# Substitutions at the interface of a minibinder and a PAS/PAC sensor protein

The starting design is a 68-residue minibinder that lays two helices against a putative PAS/PAC sensor protein from Synechococcales. All structures and binding outcomes described here are predictions, with no experimental measurements behind them.

Target sequence: MADLDSEKVTIDQLRGTALPFLRADQEGIVVEINEAFQQVYGWLPDDILGRSLGLILPTFFKDAHHLGFSRFRITEGVGSEVLNHPLKLKTVCKDLREVESEHFIVAEREGSTWSFAATLTPLE

Starting design: PSLEEMLEFKEGQYEGFVEEYIENKGKMSPEERERILKDIENALGIVLVLSEMVGLQEEQEREQRLNQ

Here is the predicted structure of the unmutated complex.
Amino acid sequence: MADLDSEKVTIDQLRGTALPFLRADQEGIVVEINEAFQQVYGWLPDDILGRSLGLILPTFFKDAHHLGFSRFRITEGVGSEVLNHPLKLKTVCKDLREVESEHFIVAEREGSTWSFAATLTPLE
Amino acid sequence: PSLEEMLEFKEGQYEGFVEEYIENKGKMSPEERERILKDIENALGIVLVLSEMVGLQEEQEREQRLNQ
């Protein structure tokens, strides 16, 4: 029996791909982006470092009643499939365009905290 | 906004899209149906990612309290 989990993609490996790259701390604050991310999505370091990763996620404030609904049960078994594999998510650019993108998201323990990182690739 | 606040907002958005689909699917054009189904898929994906991140955050905080 081999420990296939030792083949898990690391943050350093994602950083080394040259794809658009973003890293956030365990509070969801963006702490790192690369030039590819800036070129593709338009965010400069001064625009996004130290700010919530929520800036790149679509936001919809059309009706406050939707915000007050009871929680909908999310289906089991999908949560373990969202990290460490490709996902199609809309990503918000600096100019507010929403670009369908492939995200590959990983999480690593850094001492006593989590660090999150992703590569992002526009799909067109 | 915190990860948890983003999660709550996106959960509400997902629920709203699903309710819209269920209420109106018999009256939707093919284009409208495709659009709402894509909105549902995107919202669900974001909810699942945020839920995982929040879960990891909560697990770490619990471990820190137990190690005090």
């Amino acid at each position: 029996m081999a420990d296939l989990d030792s083949e898990k993609v690391t943050i350093d490996q994602l950083r080394g791909t040259a794809l658009p790259f973003l890293r956030a701390d365990q509070e969801g604050i963006v702490v790192e982006i690369n030039e590819a991310f800036q070129q593709v999505y338009g965010w400069l370091p001064d625009d996004i470092l130290g700010r919530s990763l929520g800036l790149i996620l679509p936001t919809f404030f059309k009706d406050a009643h939707h915000l007050g609904f009871s929680r909908f049960r999310i289906t089991e078994g999908v949560g373990s499939e969202v990290l460490n594999h490709p996902l199609k998510l809309k990503t918000v650019c600096k100019d507010l365009r929403e670009v369908e993108s492939e995200h590959f998201i990983v999480a690593e323990r850094e001492g006593s905290t989590w660090s999150f990182a992703a590569t992002l690739t526009p799909l067109e | 906004p915190s990860l948890e606040e983003m999660l709550e907002f996106k959960e509400g958005q997902y629920e709203g899209f699903v309710e819209e689909y269920i209420e109106n699917k018999g009256k939707m054009s093919p284009e409208e149906r495709e659009r709402i189904l894509k909105d549902i898929e995107n919202a669900l994906g974001i909810v699942l990612v945020l839920s995982e991140m929040v879960g990891l955050q909560e697990e770490q905080e619990r471990e820190q309290r137990l190690n005090q």

On the binder's first helix, F9 rests against target T59, F60, F61 and L67, while E11 forms a salt bridge with target R71. The second helix presents a hydrophobic stretch, including V47, L48, V49, M53 and L56, to a surface formed by target I74, V78, V82, I105, W114 and F116. Salt bridges flank this stretch, joining binder D39 to target K90 and binder E63 to target R109. Each mutant is made from, and compared with, the current lead, which is initially the starting design.

## G45L

G45L in the binder is predicted to weaken binding to the target. G45 lies in the second helix and only grazes target L89, and with leucine there the binder cannot be placed reliably. Glycine may allow the helix to approach the target more closely than a bulky side chain permits.

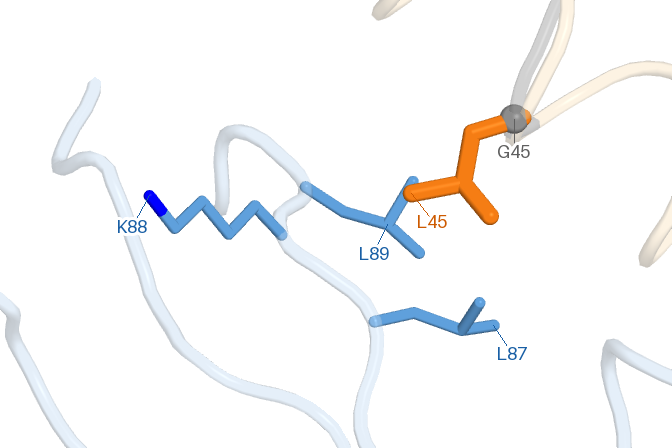
G45L is overlaid on the earlier pose, with the old residue in gray, the new side chain in orange and target L87, K88 and L89 in blue. The close-ups each come from a single predicted structure, whose polar contacts are dashed; the text counts only contacts that most of the models share.

## V49Y

The V49Y mutant is computed to be affinity-lowering. Valine at this second-helix position sits against target V82 and I105, whereas the tyrosine mutant has no dependable binding geometry. A site suited to a small aliphatic group plausibly lacks room for an aromatic ring and its hydroxyl.

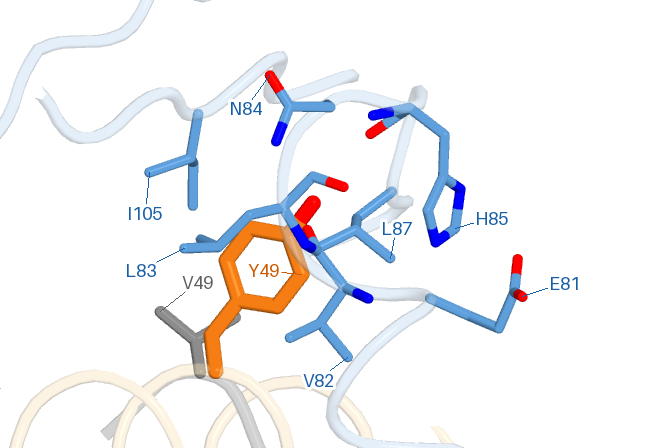
V49Y is overlaid on the earlier pose beside target V82, L83, L87 and I105.

## F9L/Q60D

For F9L/Q60D, the predicted verdict is an impaired binder. Binder F9 meets the patch around target F60 and F61, while binder Q60, late in the second helix, hydrogen-bonds to target R109 and the S112 backbone and lies against T113 and W114. The mutant yields no trustworthy complex. Leucine gives up aromatic surface, and aspartate shortens the reach of glutamine while adding charge, so either could be responsible.

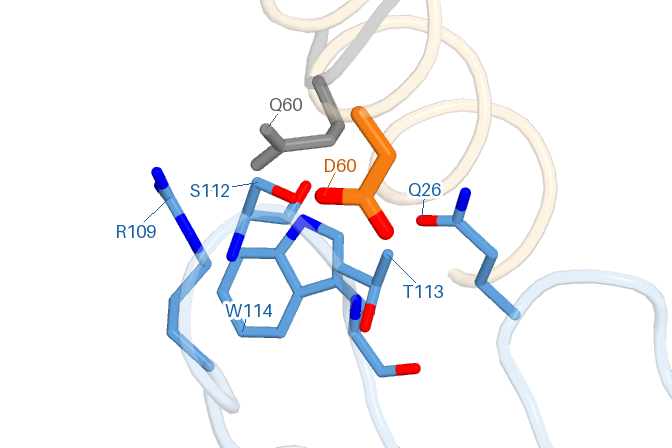
Q60D is overlaid on the earlier pose near target Q26, R109, S112 and W114.

## G45W

Following G45W, predicted affinity decreases relative to the current lead. The glancing contact of glycine with target L89 again gives way to an uncertain placement of the binder. Since both leucine and tryptophan fare worse, limited space is a reasonable inference, although small replacements are untested.

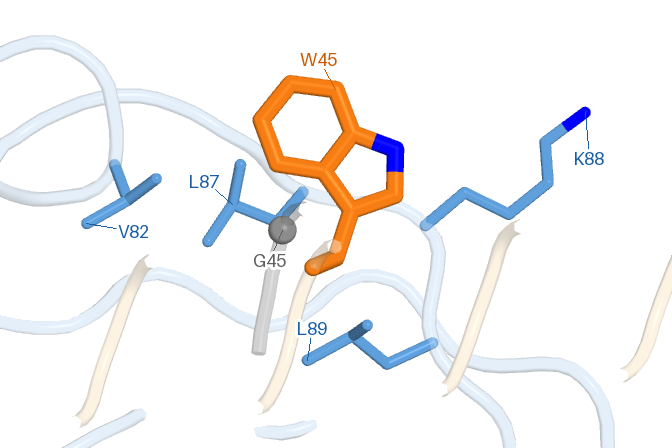
G45W is shown with target V82, L87, K88 and L89.

## N42E

Should N42E be made, recognition of the target is expected to continue essentially unaltered. N42, in the second helix, lies against target K90 and hydrogen-bonds to its backbone, whereas glutamate only brushes target P58, L89 and K90. The salt bridge from binder D39 to target K90 also disappears, as do the contacts of binder F9 with target F60 and binder V47 with target I74. The contacts do not explain why these losses cost so little. The starting design remains the current lead.

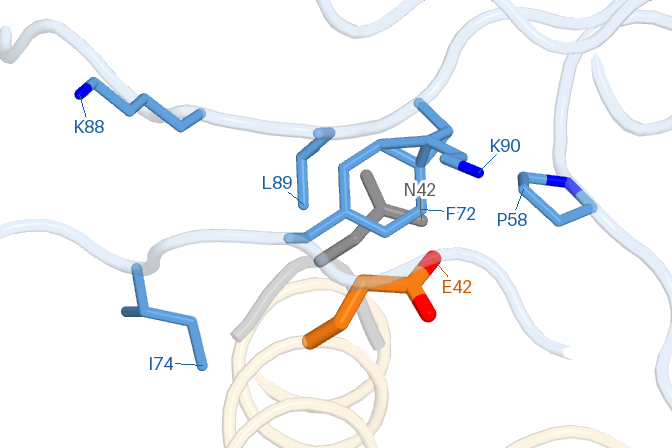
N42E is shown with target P58, L89 and K90.

## Q13D/L44R

Q13D/L44R is predicted to strengthen binding greatly. In the first helix, D13 keeps the contact that glutamine made with target F60 and adds a hydrogen bond to the backbone of target F61. In the second, L44 rested on target I74, while R44 lightly touches I74 and E76. Elsewhere, binder K10 gains contact with target L57, binder F9 loses its contacts with target F60 and F61, and binder P1 loses its hydrogen bond to target S52.

A short carboxylate is well suited to accepting hydrogen bonds from loop backbone amides, and arginine may complement the acidic target E76. Neither substitution is tested alone, so the gain belongs to the pair. Both are carried forward in the current lead.

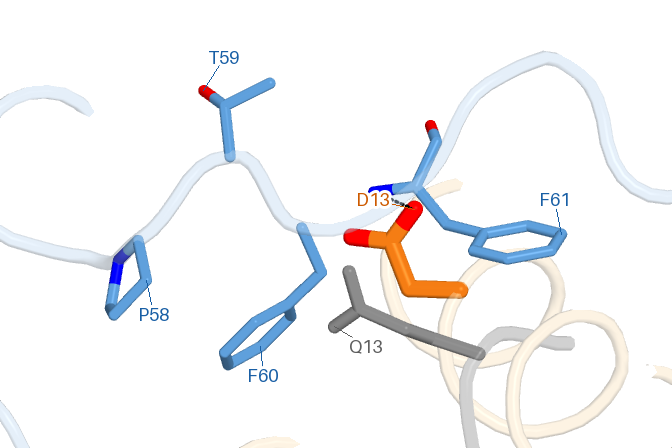
Q13D is shown with target P58, T59, F60 and F61.

## E15L

The E15L mutant is modelled as affinity-preserving. In the current lead, E15 of the first helix skims target H65 and H66. Leucine instead settles against target F72, and binder Q60 gains a hydrogen bond to target Q26. Although leucine suits an aromatic neighbour, these additions bring no clear advantage, and the substitution is not retained.

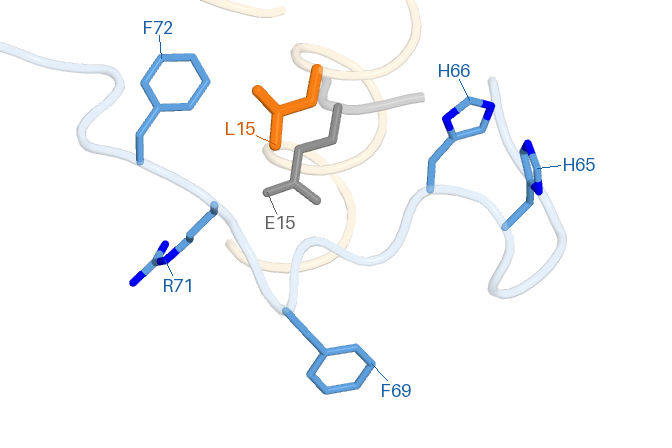
E15L is shown with target H65, H66 and F72.

## E52Y

The computed verdict on E52Y is a severely impaired binder. Despite its charge, E52 in the second helix lies against target V82 and L83, presumably through its methylene groups. With tyrosine, no reliable complex emerges. The rigid ring may fit poorly where glutamate can cover a nonpolar surface and still turn its charge toward water.

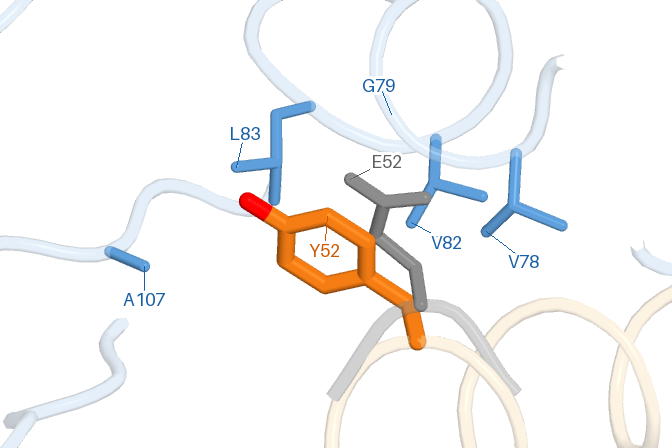
E52Y is shown with target V78, V82 and L83.

## L48T

Modelled affinity falls sharply from that of the current lead after L48T. Binder L48, midway along the second helix, nestles against target T75, V78 and V82, while the mutant's placement is unresolved. Threonine is shorter, more polar and less favorable in a helix, so it probably covers this largely nonpolar patch poorly.

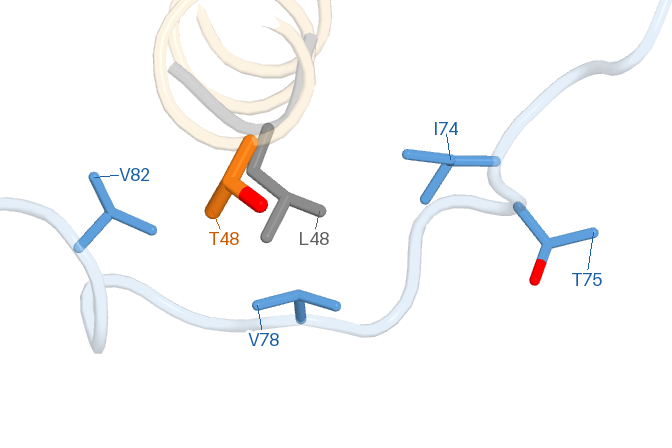
L48T is shown with target I74, T75, V78 and V82.

## E52Q/Q64H

If E52Q/Q64H is introduced, recognition is predicted to deteriorate markedly. Binder E52 contacts target V82 and L83, and Q64, near the end of the second helix, just reaches target S112. The mutant has no credible pose to compare. Poor results with both tyrosine and glutamine at binder position 52 suggest that its negative charge matters, but the histidine may also contribute here.

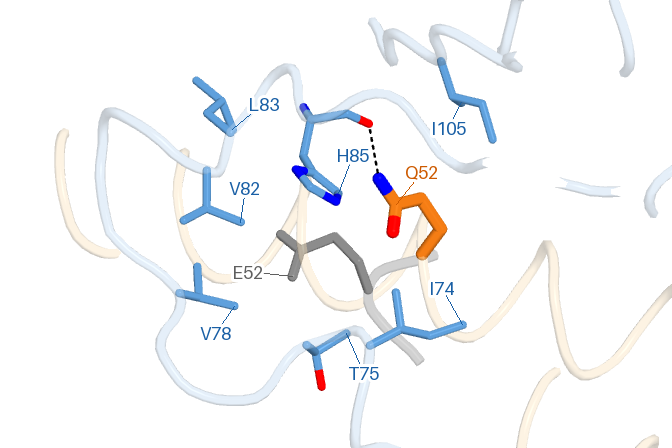
E52Q is shown with target V78, V82, L83 and H85.

## L56V

L56V greatly weakens predicted binding. L56, in the second helix, engages target W114 through both side-chain packing and a backbone hydrogen bond, and the valine mutant cannot be positioned with confidence. Valine has less reach and branches next to the backbone, which could disturb both the packing and the local helix geometry.

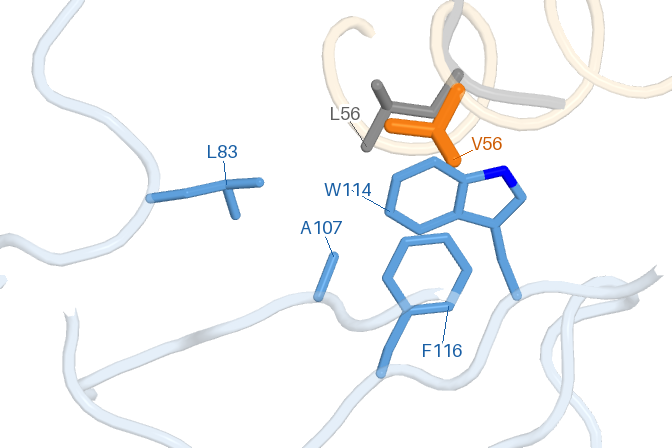
L56V is shown with target L83, A107, W114 and F116.

## G16A/M53W

G16A/M53W is predicted to be affinity-lowering. In the first helix, alanine firms up the marginal contact of G16 with target F61. In the second, tryptophan retains the contact of methionine with target F116 and extends to target L53 and I105. The added contacts do not account for the decline. Strain from the extra bulk is possible, but cannot be assigned to either position.

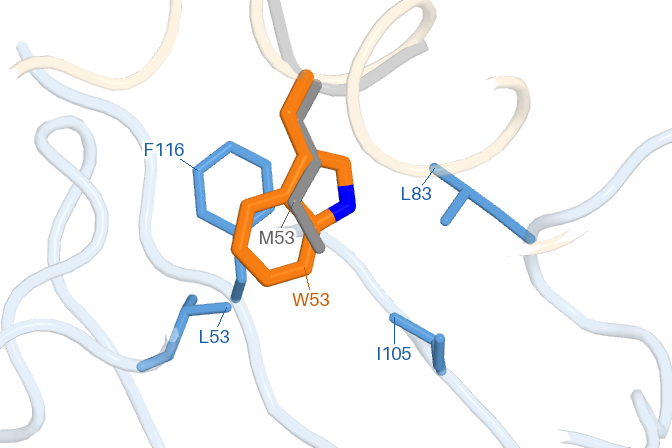
Binder M53W is shown with target L53, L83, I105 and F116.

## E19V/L56K

For E19V/L56K, the prediction is a much poorer binder. E19 of the first helix makes only slight contact with target L67, whereas binder L56 is seated on target W114, and the mutant lacks a well-defined bound position. A charge in this hydrophobic site is the likelier cause, consistent with the sensitivity seen in L56V, though an effect of E19V cannot be excluded.

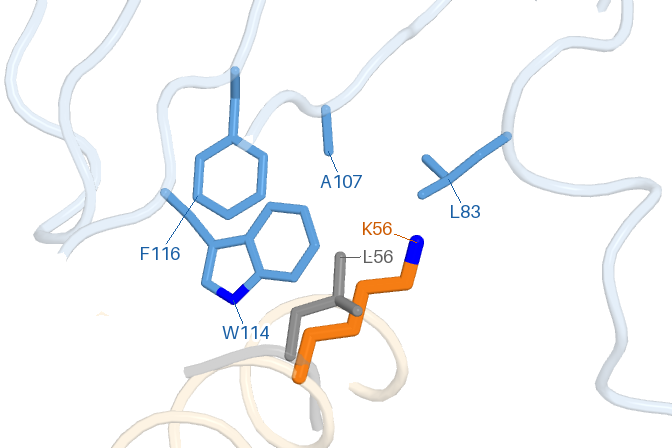
L56K is overlaid on the earlier pose beside target A107, W114 and F116.

## D13K/V47N

With the current lead as reference, computed affinity drops steeply after D13K/V47N. Binder D13 contacts target F60 and bonds to the F61 backbone, while V47 in the second helix rests on target I74. No dependable arrangement is found for the mutant. The lysine side chain cannot accept hydrogen bonds as aspartate does, and asparagine sets a polar amide against a hydrocarbon, so either or both may explain the loss.

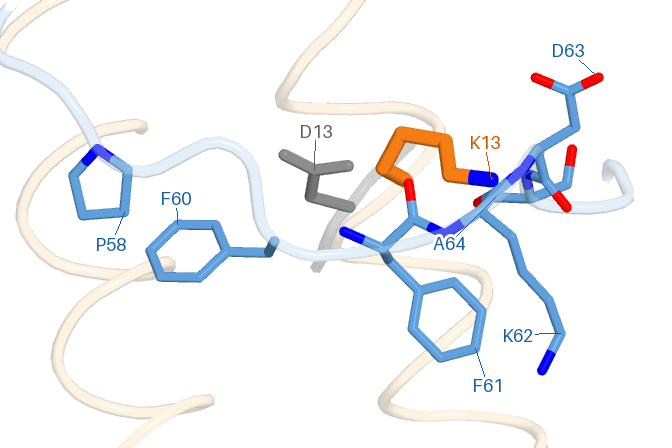
D13K is overlaid on the earlier pose near target F60, F61 and K62.

## Q60S

With Q60S, recognition of the target is expected to improve. In the current lead, binder Q60 hydrogen-bonds to the backbone of target S112 and lies against S112 and W114. Serine bonds to target Q26, and binder Q64 settles onto target S112. A small, neutral side chain may let this end of the second helix sit more comfortably. The earlier aspartate was also short, but it was charged and accompanied by F9L. Q60S joins the current lead.

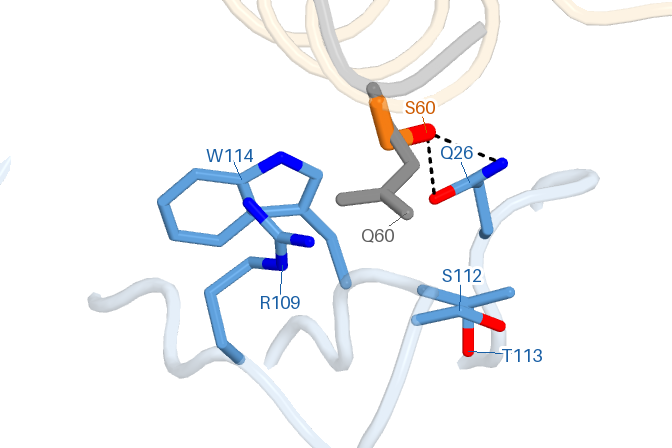
Q60S is shown with target Q26, S112 and W114.

## K10A

K10A in the binder strengthens predicted binding. K10, in the first helix, lies along target L57 and hydrogen-bonds to the backbone of target P58, whereas alanine makes no persistent contact with the target. The contacts therefore do not explain the gain. Alanine may stabilize the helix or avoid the cost of partly burying a charge. The substitution is retained.

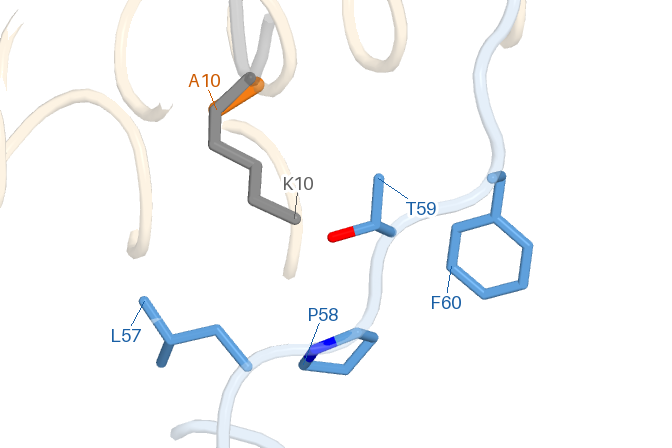
K10A is shown with target L57, P58, T59 and F60.

## K10A/Q13D/L44R/Q60S

The best design of the series carries K10A/Q13D/L44R/Q60S. It is predicted to bind far better than the starting design, and its interface is modelled with confidence.

Final design: PSLEEMLEFAEGDYEGFVEEYIENKGKMSPEERERILKDIENARGIVLVLSEMVGLQEESEREQRLNQ

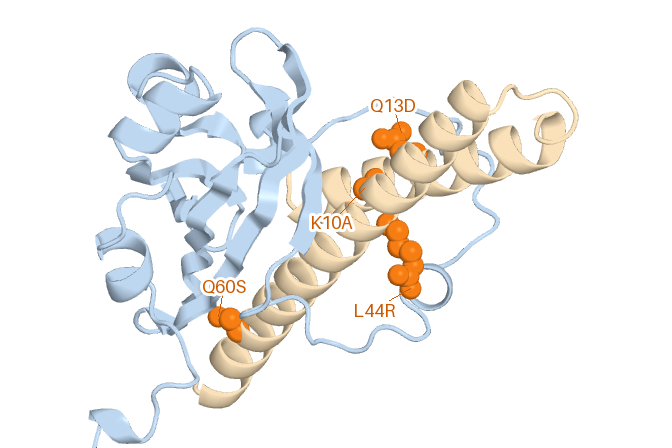
The final complex shows the target in pale blue and the binder in pale orange, with side chains that differ from the start as orange spheres.

On the first helix, the predictions favor alanine over lysine at position 10 and, in combination with R44, aspartate at position 13. In the final complex, binder D13 hydrogen-bonds to the backbone of target F60, F61 and K62, while binder R44 bonds to the backbone of target I74 and E76. Acidic binder residues also meet the target's basic side chains, with E4 and E11 at R71, E20 at K62, D39 at K90 and E63 at R109, although these pairings are not tested directly.

On the second helix, the predictions favor keeping a closely fitted nonpolar face, with glycine at 45, leucine at 48 and 56, and valine at 49, bordered by glutamate at 52 and followed by a small polar serine at 60. Support for binder V47 and M53 is less direct, since each is changed only in a double mutant. The changes to avoid, on this computed evidence, are added bulk at binder positions 45, 49 and 52, and shorter or more polar replacements for the leucines that meet target V78 and W114.